# Side-chain edits in a nanobody directed at a bacterial anti-sigma factor antagonist

Target, a bacterial anti-sigma factor antagonist: MRNSLKGVRMEVIEKKQDGICILTLSGRLDANSSEEFREKILQIIEDGAKKVILDCENLNYISSAGLRVVLEATKEIKRHEGKIMLCALQDYIKEVFEVAKFDAFLPIGGSVEGALKEF

Starting nanobody (VHH): ELQLVESGGGLVQAGGSLTVSCAASGFTISGFMMHWSRQAPGKERELVATIFDDGLTMYADTVKGRFTISRDNAKNTLYLQMNSLKPEDTAMYYCARLKHDPVIEIYWGQGTQVTVSG

Co-folded model of the target and the binder:
Amino acid sequence: MRNSLKGVRMEVIEKKQDGICILTLSGRLDANSSEEFREKILQIIEDGAKKVILDCENLNYISSAGLRVVLEATKEIKRHEGKIMLCALQDYIKEVFEVAKFDAFLPIGGSVEGALKEF
Amino acid sequence: ELQLVESGGGLVQAGGSLTVSCAASGFTISGFMMHWSRQAPGKERELVATIFDDGLTMYADTVKGRFTISRDNAKNTLYLQMNSLKPEDTAMYYCARLKHDPVIEIYWGQGTQVTVSG
Repeated sequence: MRNSLKGVRMEVIEKKQDGICILTLSGRLDANSSEEFREKILQIIEDGAKKVILDCENLNYISSAGLRVVLEATKEIKRHEGKIMLCALQDYIKEVFEVAKFDAFLPIGGSVEGALKEF
Repeated sequence: ELQLVESGGGLVQAGGSLTVSCAASGFTISGFMMHWSRQAPGKERELVATIFDDGLTMYADTVKGRFTISRDNAKNTLYLQMNSLKPEDTAMYYCARLKHDPVIEIYWGQGTQVTVSG
């Protein structure tokens, strides 16, 4: 049960509120954590979730591999007429998304509370 | 020396097709996330399409179904095939390399003009 990589592991806590699946991401979304996250989020979409919020308040880092997973999930949920929204990005990660103009692919909000109102 | 050189822009009638190209030198495009963006007169630059190093593609909703991003690794060249063109697609089209590990870097080309009349 104990994971020797606990200090670098990304943790995902799932909640549902008002028909919206809220995933709280903590730690690092990088090459080491991306496949586990990919399996989880794609399974949530396959299970029928159409309204997903990624709460990124405690997400400290995102790599190219992590970004790819987020965008893959965005493409997949759109095929099912659903939506993923990112919110509460820390300043470094927010800068990556703003400079790259990734808001063309997925909505980005300031807070979970604000994002809940956008569904 | 790292360079991105766009070409293939021009004047095309609405409903027509055009392919723009981006020749890269100084790096290998297959190892990076590559983008096409565009900037219309008086507007902010917007992302049009992205291709990832593993071949995943993403498109802005305004071009989805009409535009196709692709690459030819042997020629180190990125492409954007544009079909069913509309006057609203008129813009300067730029290719870009994005690297965000460990620090974000965006390297832009000089752009190629696409003008859609009618």

The site was mostly helical. The binder's CDR2 loop lay across target Arg68, Leu71, Glu72 and Lys75, while CDR1 and framework residues met target Phe102. CDR3 reached from the target loop at Tyr61 and Ser63 to a nonpolar patch at Val96, Val99 and Ala100.

All structures, and all gains or losses in binding, were computed rather than measured. Each round edited the best design so far, called the reference. Numbering is sequential along each chain and follows no antibody scheme.

## Round 1

When Asp54→Tyr + Met58→Tyr was put into the binder, predicted affinity fell sharply. Asp54 had formed a salt bridge with target Arg68, and Met58 had rested against target Leu71, Lys75 and Phe105. The variant could not be placed reliably, so lost charge pairing and crowding by the rings were only possible causes.

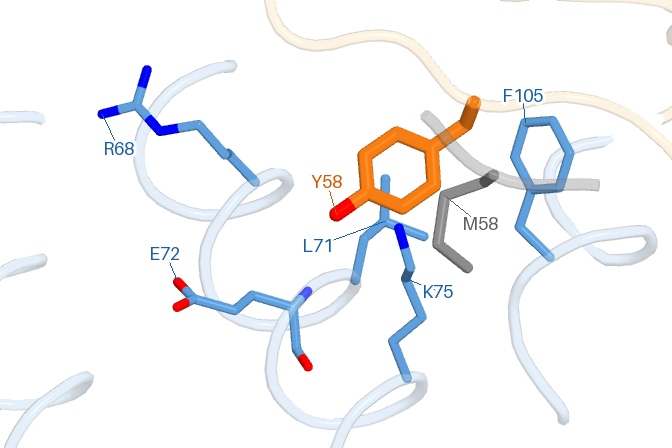
Met58→Tyr is shown near target Leu71, Lys75 and Phe105, with the old side chain gray, the new one orange and target residues blue. Here and below, any dashes link polar atoms that lie close in one sampled model; a bond that most other predictions lack is treated as absent in the text.

## Round 2

Given Phe52→Ala + Tyr59→Arg + Asp101→Gly, modelled binding stayed about level, and the reference was kept. Position 52 lost target Leu71, position 101 lost its hydrogen bond to target Tyr61, and position 59 remained peripheral. New contacts may have compensated: binder Met33 and Leu56 reached target Leu71, and binder Glu44 paired with target Lys101.

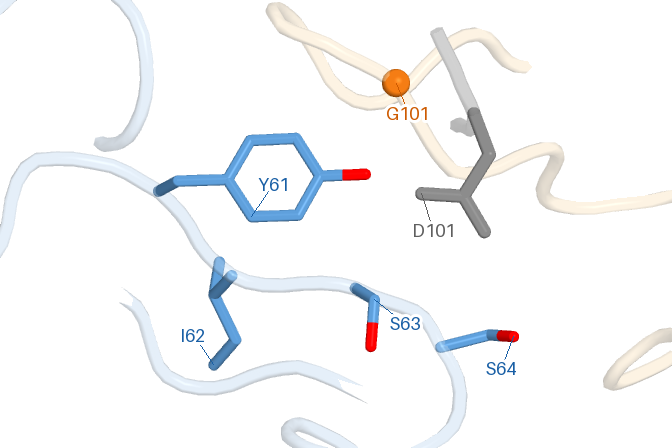
Asp101→Gly is shown beside target Tyr61, Ile62, Ser63 and Ser64.

## Round 3

With Leu56→Glu + Met58→Thr + Asp101→Ser + Ile104→Arg, binding was expected to be greatly diminished. No dependable complex emerged. Polar or charged groups replaced nonpolar side chains that had covered residues including target Leu71, Val96 and Val99, which plausibly made those surfaces costlier to bury.

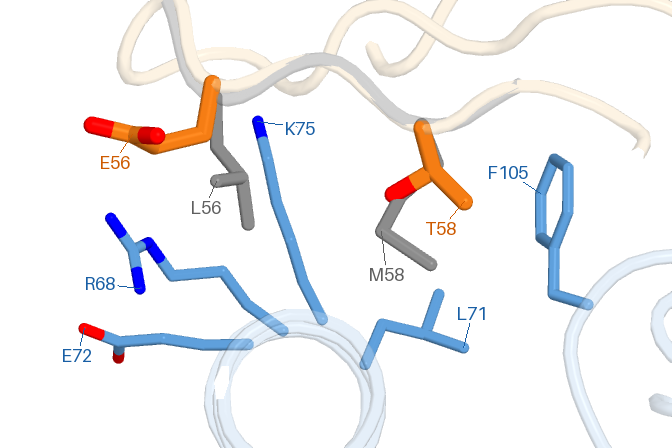
Met58→Thr and Leu56→Glu are overlaid on the earlier design's pose, near target Arg68, Leu71, Glu72 and Phe105.

## Round 4

Thr28→Ala + Leu56→Phe + Ile106→Val left the predicted hold on the target tighter, and the variant became the reference. Leu56 had touched target Arg68 and Glu72, whereas Phe56 also spanned Leu71 and Lys75. A flat ring can cover both a leucine and the aliphatic stems of charged residues, making it the likeliest contributor, although it was not tested alone.

Position 28 made no lasting contact, and Val106 retained target Val99. Binder Phe52 gained target Leu67, while binder Ile104 traded target Val99 for Tyr92 and Glu95.

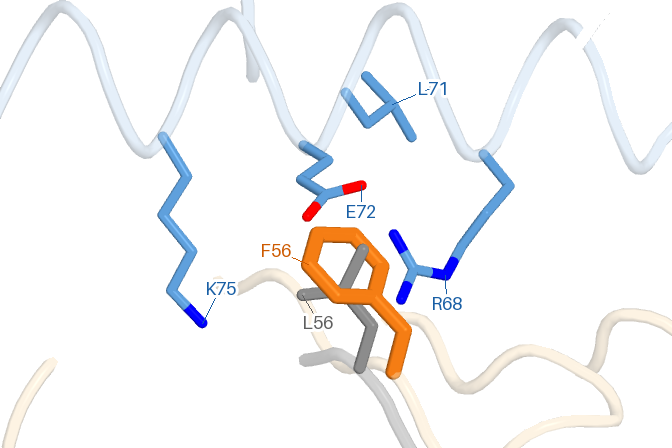
Leu56→Phe is shown with target Arg68, Leu71, Glu72 and Lys75.

## Round 5

Phe56→Thr + Thr57→Pro was evaluated and was predicted to bind far more weakly than the reference. The small Thr56 only grazed target Arg68. Position 57 lost its backbone hydrogen bond to target Lys75, perhaps because proline constrained the loop. Binder His100 also lost hydrogen bonds to the target backbone, and a new salt bridge from binder Asp53 to target Arg68 evidently did not compensate.

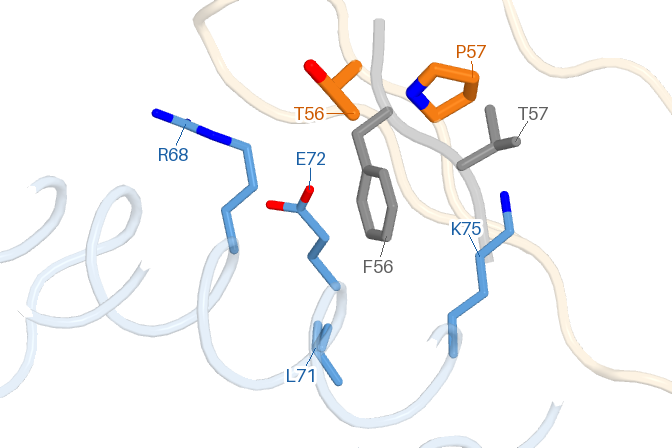
Phe56→Thr and Thr57→Pro are shown with target Arg68, Leu71, Glu72 and Lys75.

## Round 6

Had Phe56→Tyr + His100→Met + Asp101→Phe + Ile104→Arg been adopted, the predicted hold would have been much weaker. Tyr56 kept only target Arg68, and binder Thr57 lost its hydrogen bond. Met100 lacked histidine's hydrogen bonds to the backbone of target Ile62 and Ser64. These losses appeared to outweigh a salt bridge from Arg104 to target Glu95 and contact between Phe101 and target Tyr92.

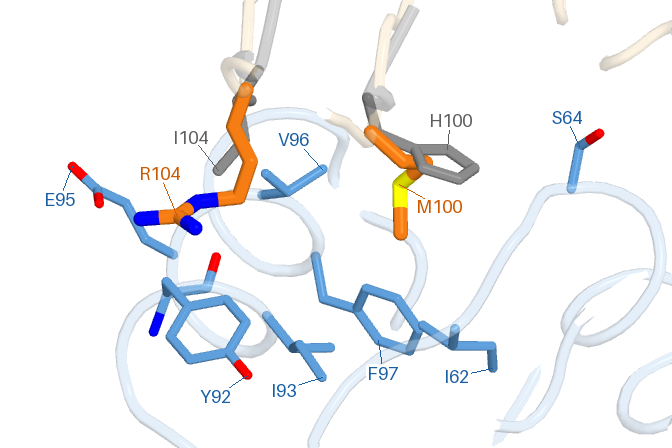
His100→Met and Ile104→Arg are shown with target Ile62, Ser64, Tyr92, Glu95 and Val96.

## Round 7

When Asp54→Glu + Thr57→Asn + Asp101→Tyr + Ile104→Met was introduced, computed affinity dropped steeply. Glu54 preserved the salt bridge to target Arg68, but positions 57 and 101 lost their hydrogen bonds to target Lys75 and Tyr61, respectively. Met104 exchanged target Tyr92 and Glu95 for Val99. No single edit could be blamed.

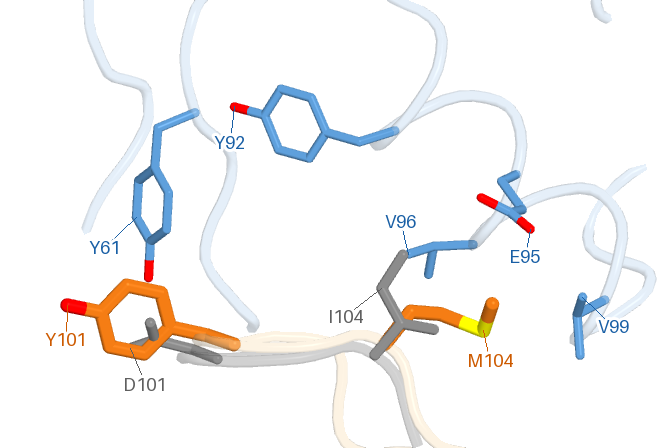
Ile104→Met and Asp101→Tyr are shown with target Tyr61, Tyr92, Val96 and Val99.

## Round 8

Given Asp54→Tyr + Phe56→Met + Met58→Gly, predicted binding fell far below the reference. The variant had no trustworthy pose. The edits removed the charge facing target Arg68 and much of the bulk covering target Leu71 and Lys75, probably leaving CDR2 little purchase on that helix.

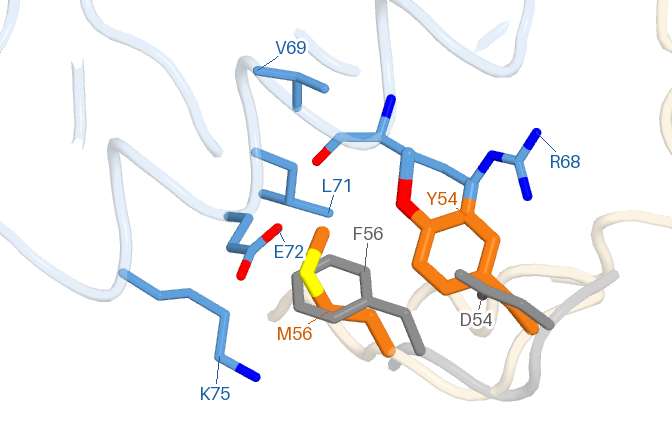
Phe56→Met and Asp54→Tyr are shown with target Arg68, Leu71, Glu72 and Lys75.

## Round 9

With His100→Val + Asp101→Glu + Ile104→Pro + Glu105→Ser, binding was expected to improve, and all four edits were carried forward. Val100 gave up histidine's side-chain hydrogen bonds but stayed against target Ser63, Ser64 and Val96, with its backbone still bonded to target Tyr92. The longer Glu101 left target Tyr61 and hydrogen-bonded to the backbone and side chain of target Ser64, possibly taking over histidine's polar role.

Pro104 added target Val99 to the existing contacts with Tyr92, Glu95 and Val96, and may have stiffened CDR3. Ser105 only brushed the target. The individual contributions were not separated.

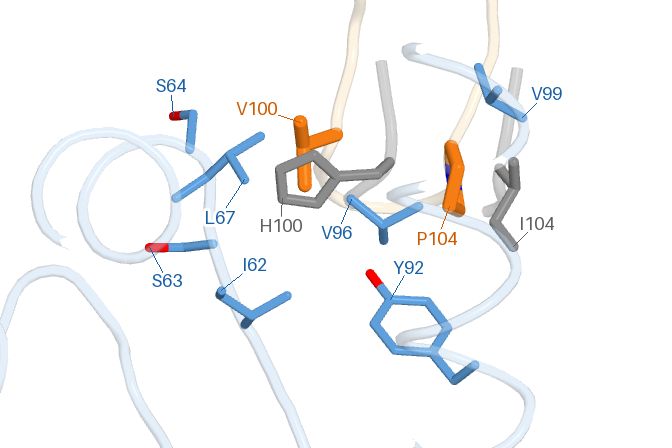
His100→Val and Ile104→Pro are shown with target Ser63, Ser64, Tyr92, Val96 and Val99.

## Round 10

His35→Ile + Pro104→His left the modelled hold about as it was, so the reference stood. Position 35 lost target Phe102. His104 lost target Val99 but kept Tyr92, Glu95 and Val96 and added a backbone hydrogen bond to Tyr92. Proline therefore seemed dispensable when that stretch of helix stayed covered.

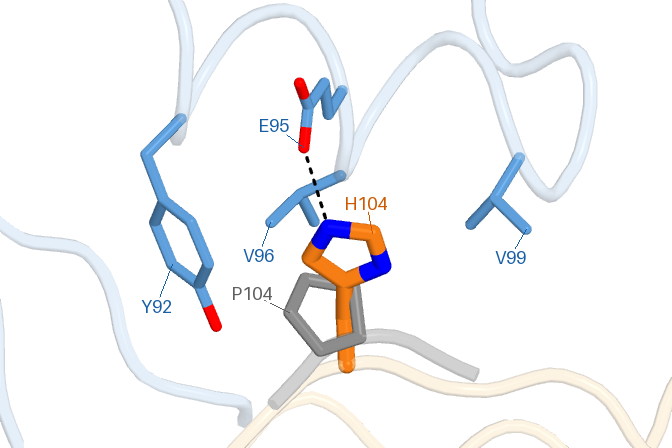
Pro104→His is shown with target Tyr92, Glu95, Val96 and Val99.

## Round 11

Ile29→Phe + Met33→Ile was evaluated and was predicted to bind more strongly, making it the new reference. Position 29 had no stable target contact before or after. Ile33 lost methionine's contact with target Phe102 and only skimmed target Ser64, while binder Thr50 gained Phe102. These contacts did not readily explain the improvement.

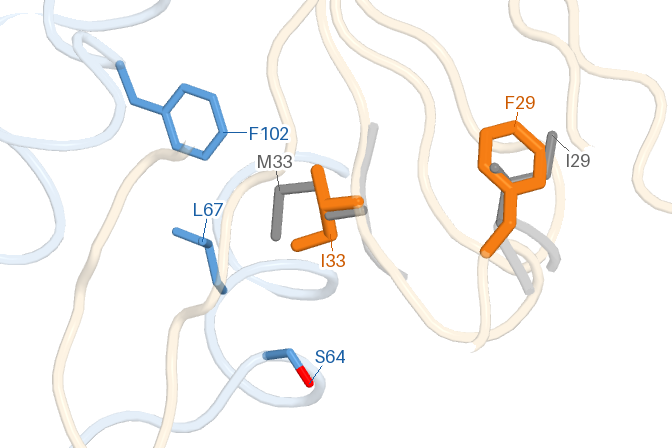
Met33→Ile and Ile29→Phe are shown with target Ser64, Leu67 and Phe102.

## Round 12

Had Phe56→Gln + Pro104→Trp + Ser105→Leu been adopted, the target would have been held far more weakly, by prediction. Gln56 kept only a glancing contact with target Arg68. Trp104 reached target Leu67, Phe97 and Phe102 but left Tyr92, Glu95 and Val99, and Leu105 made no lasting contact. Binder Val100 lost target Tyr92 and Val96, suggesting that the large ring displaced CDR3.

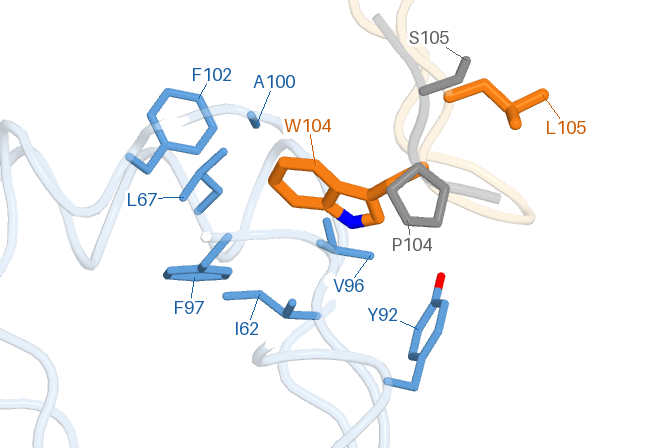
Pro104→Trp and Ser105→Leu are shown with target Leu67, Tyr92, Val96, Phe97 and Phe102.

## Round 13

When Leu98→Val + Glu101→Asp was put into the binder, predicted affinity roughly held, and the edits were not kept. Val98 retained target Phe102 but lost Ala100, which binder Val106 picked up. Asp101 still bonded to the backbone of target Ser64 and swapped that residue's side chain for target Tyr61. Either acid appeared to suit this polar edge.

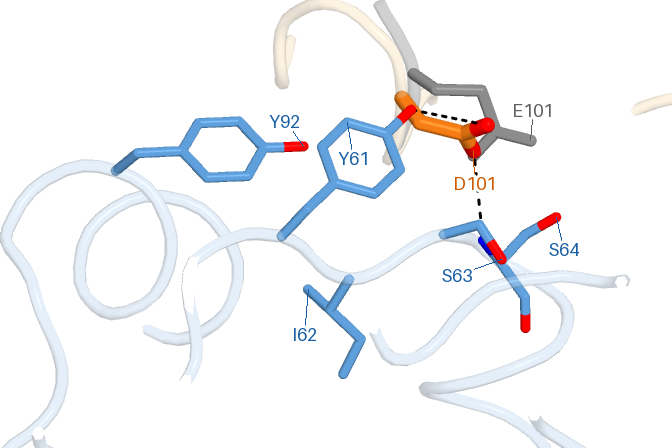
Glu101→Asp is shown with target Tyr61, Ser63 and Ser64.

## Round 14

Given Met58→Ile + Val100→Tyr + Pro104→Trp + Val106→Met, computed binding dropped. Ile58 no longer reached target Lys75, and Met106 moved from target Val99 to Ala100. Both new rings lay against target Ser64 and neither engaged Tyr92. They may have crowded out binder Glu101, which bonded to target Tyr61 instead of Ser64.

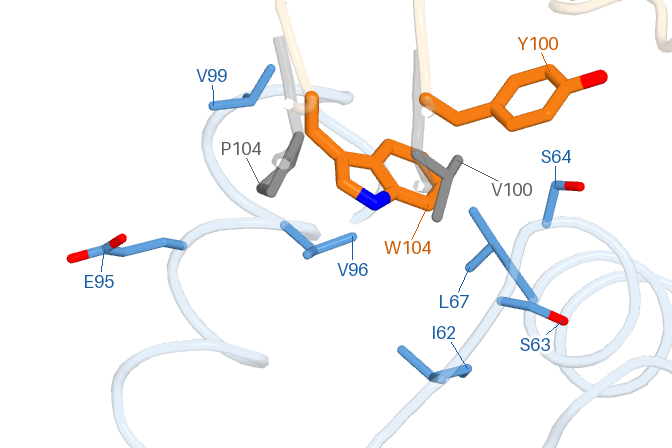
Pro104→Trp and Val100→Tyr are shown with target Ser64, Leu67, Val96 and Val99.

## Round 15

With Thr50→Trp + Asp54→Trp, binding was expected to be much diminished. Trp50 met target Phe102 and Phe105, as threonine had. Trp54 still touched target Arg68 but could not pair with its charge, and binder Asp53 took over the salt bridge. Binder Phe56 lost target Arg68 and Glu72, so the added bulk may have unseated CDR2.

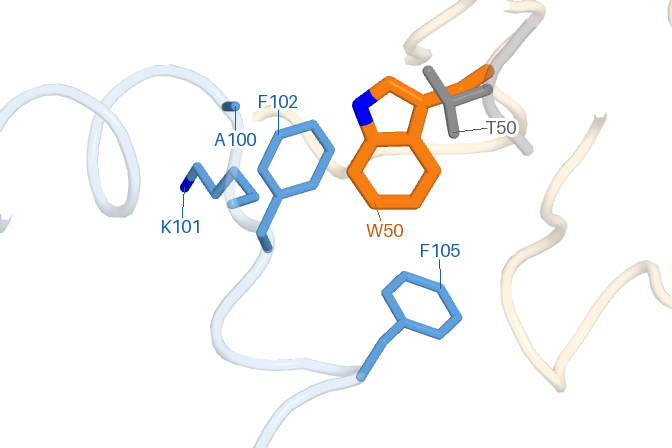
Thr50→Trp is shown with target Ala100, Lys101, Phe102 and Phe105.

## Round 16

Val100→Asn + Pro104→Tyr left the predicted hold far looser. Asn100 retained only target Ser64. Tyr104 left target Tyr92, Glu95 and Val99 and hydrogen-bonded to the backbone of target Ile62, Ser63 and Ser64, while binder Glu101 lost its contacts there. The new bonds apparently came at the expense of a better arrangement.

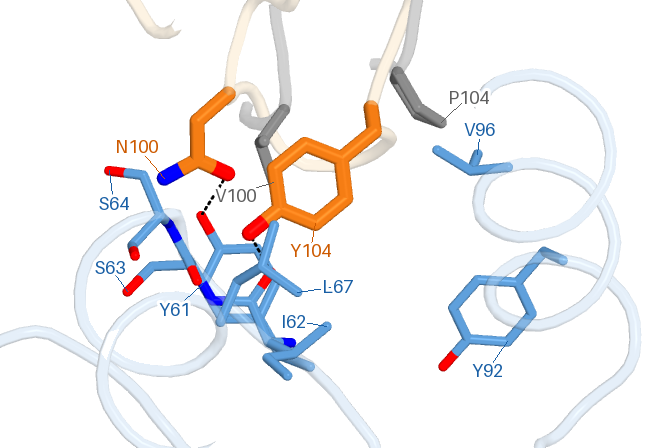
Pro104→Tyr and Val100→Asn are shown with target Ile62, Ser63, Ser64, Tyr92 and Val96.

## Round 17

Val100→Phe + Glu101→Asp + Pro104→Leu + Val106→Ile was evaluated and was modelled as binding more weakly than the reference. Phe100 gained target Ile62 and Leu67 but lost Tyr92 and Val96, and Asp101 bonded only to target Tyr61. Leu104 kept just target Val96, and Ile106 scarcely met target Val99. Larger nonpolar side chains thus seemed to cover this helix less well.

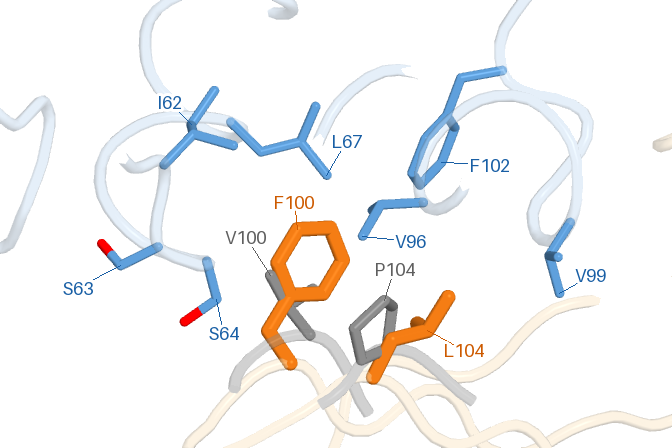
Val100→Phe and Pro104→Leu are shown with target Ile62, Ser64, Leu67, Val96 and Val99.

## Round 18

Had Pro104→Asn + Val106→Trp been adopted, the expected hold would have been much weaker. Trp106 extended beyond target Val99 to Ala100 and Lys101, but Asn104 kept only target Val96. Binder Val100 lost target Tyr92 and Val96, suggesting again that the seating of the whole loop mattered more than one residue's reach.

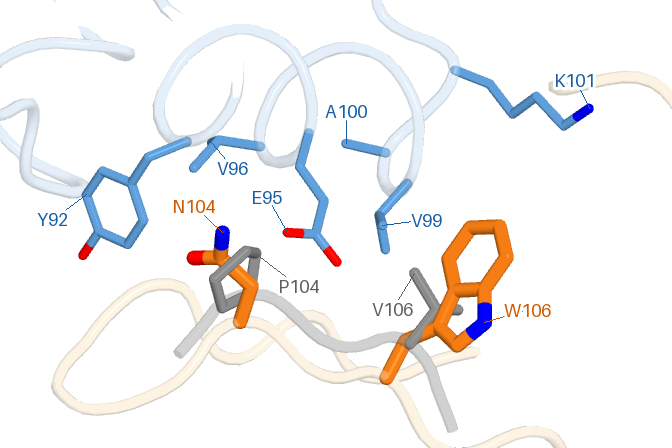
Pro104→Asn and Val106→Trp are shown with target Tyr92, Val96, Val99, Ala100 and Lys101.

## Round 19

When Phe32→Tyr + Leu98→Val + Lys99→Thr + Pro102→Gly was introduced, predicted affinity changed little, and the reference was retained. Binder positions 32, 99 and 102 had little or no target contact. Val98 again ceded target Ala100 to binder Val106. Binder Val100 and Pro104 lost target Tyr92, so that loss alone probably did not account for the earlier declines.

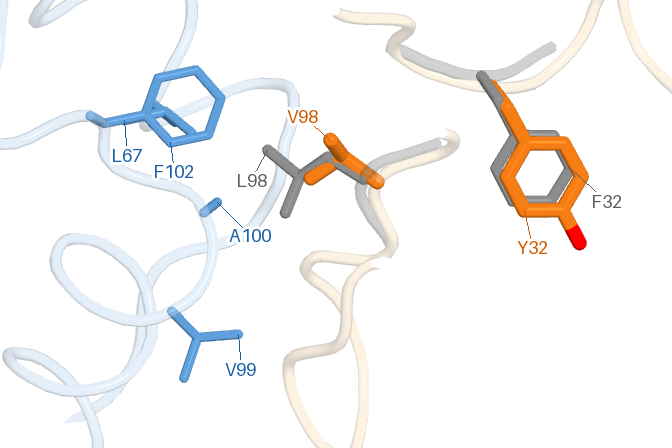
Leu98→Val and Phe32→Tyr are shown with target Leu67, Val99, Ala100 and Phe102.

## The best design

The best design came from round 11 and was predicted to bind far better than the starting nanobody. It combined the edits of rounds 4, 9 and 11: Thr28→Ala + Ile29→Phe + Met33→Ile + Leu56→Phe + His100→Val + Asp101→Glu + Ile104→Pro + Glu105→Ser + Ile106→Val. Its interface was modelled with confidence.

Final sequence: ELQLVESGGGLVQAGGSLTVSCAASGFAFSGFIMHWSRQAPGKERELVATIFDDGFTMYADTVKGRFTISRDNAKNTLYLQMNSLKPEDTAMYYCARLKVEPVPSVYWGQGTQVTVSG

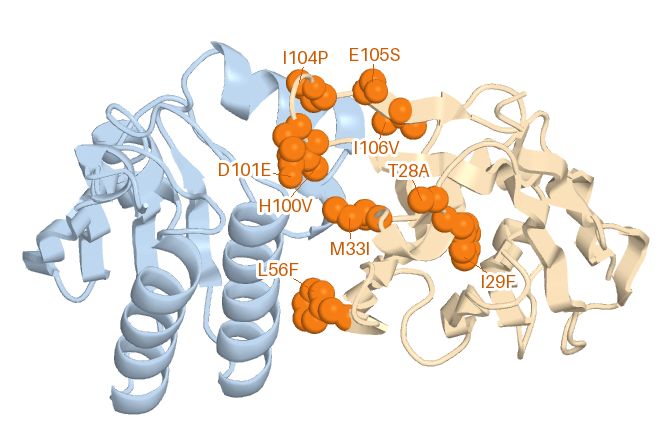
The final complex is shown with the target pale blue, the binder pale orange and side chains that differ from the start as orange spheres.

## What this target wants from a binder

Because edits always came in groups, preferences at single positions remain inferences. Against the target helix from Arg68 to Lys75, the predictions favored broad nonpolar cover from binder Phe56 and Met58, flanked by the Asp54 salt bridge and the Thr57 backbone hydrogen bond. Every variant that replaced any of these fared worse, even with substitutions as mild as Phe56→Tyr or Asp54→Glu. Nearby, binder Leu47, Thr50 and Leu98 covered the aromatic patch at target Phe102 and Phe105, with valine tolerated at 98.

In CDR3, the predictions favored compact nonpolar residues, namely Val100, Pro104 and Val106, against target Val96 and Val99, although histidine was tolerated at 104. They also favored an acid at binder 101 able to reach the backbone of target Ser64. In CDR1, Phe29 and Ile33 were favored as a pair, for reasons that remained unclear.

The predictions argued against polar replacements at binder 56, against tyrosine, phenylalanine or asparagine at 100, and against tryptophan, tyrosine or arginine at 104. A new hydrogen bond, salt bridge or large ring seldom improved predicted binding when neighboring residues lost their own contacts.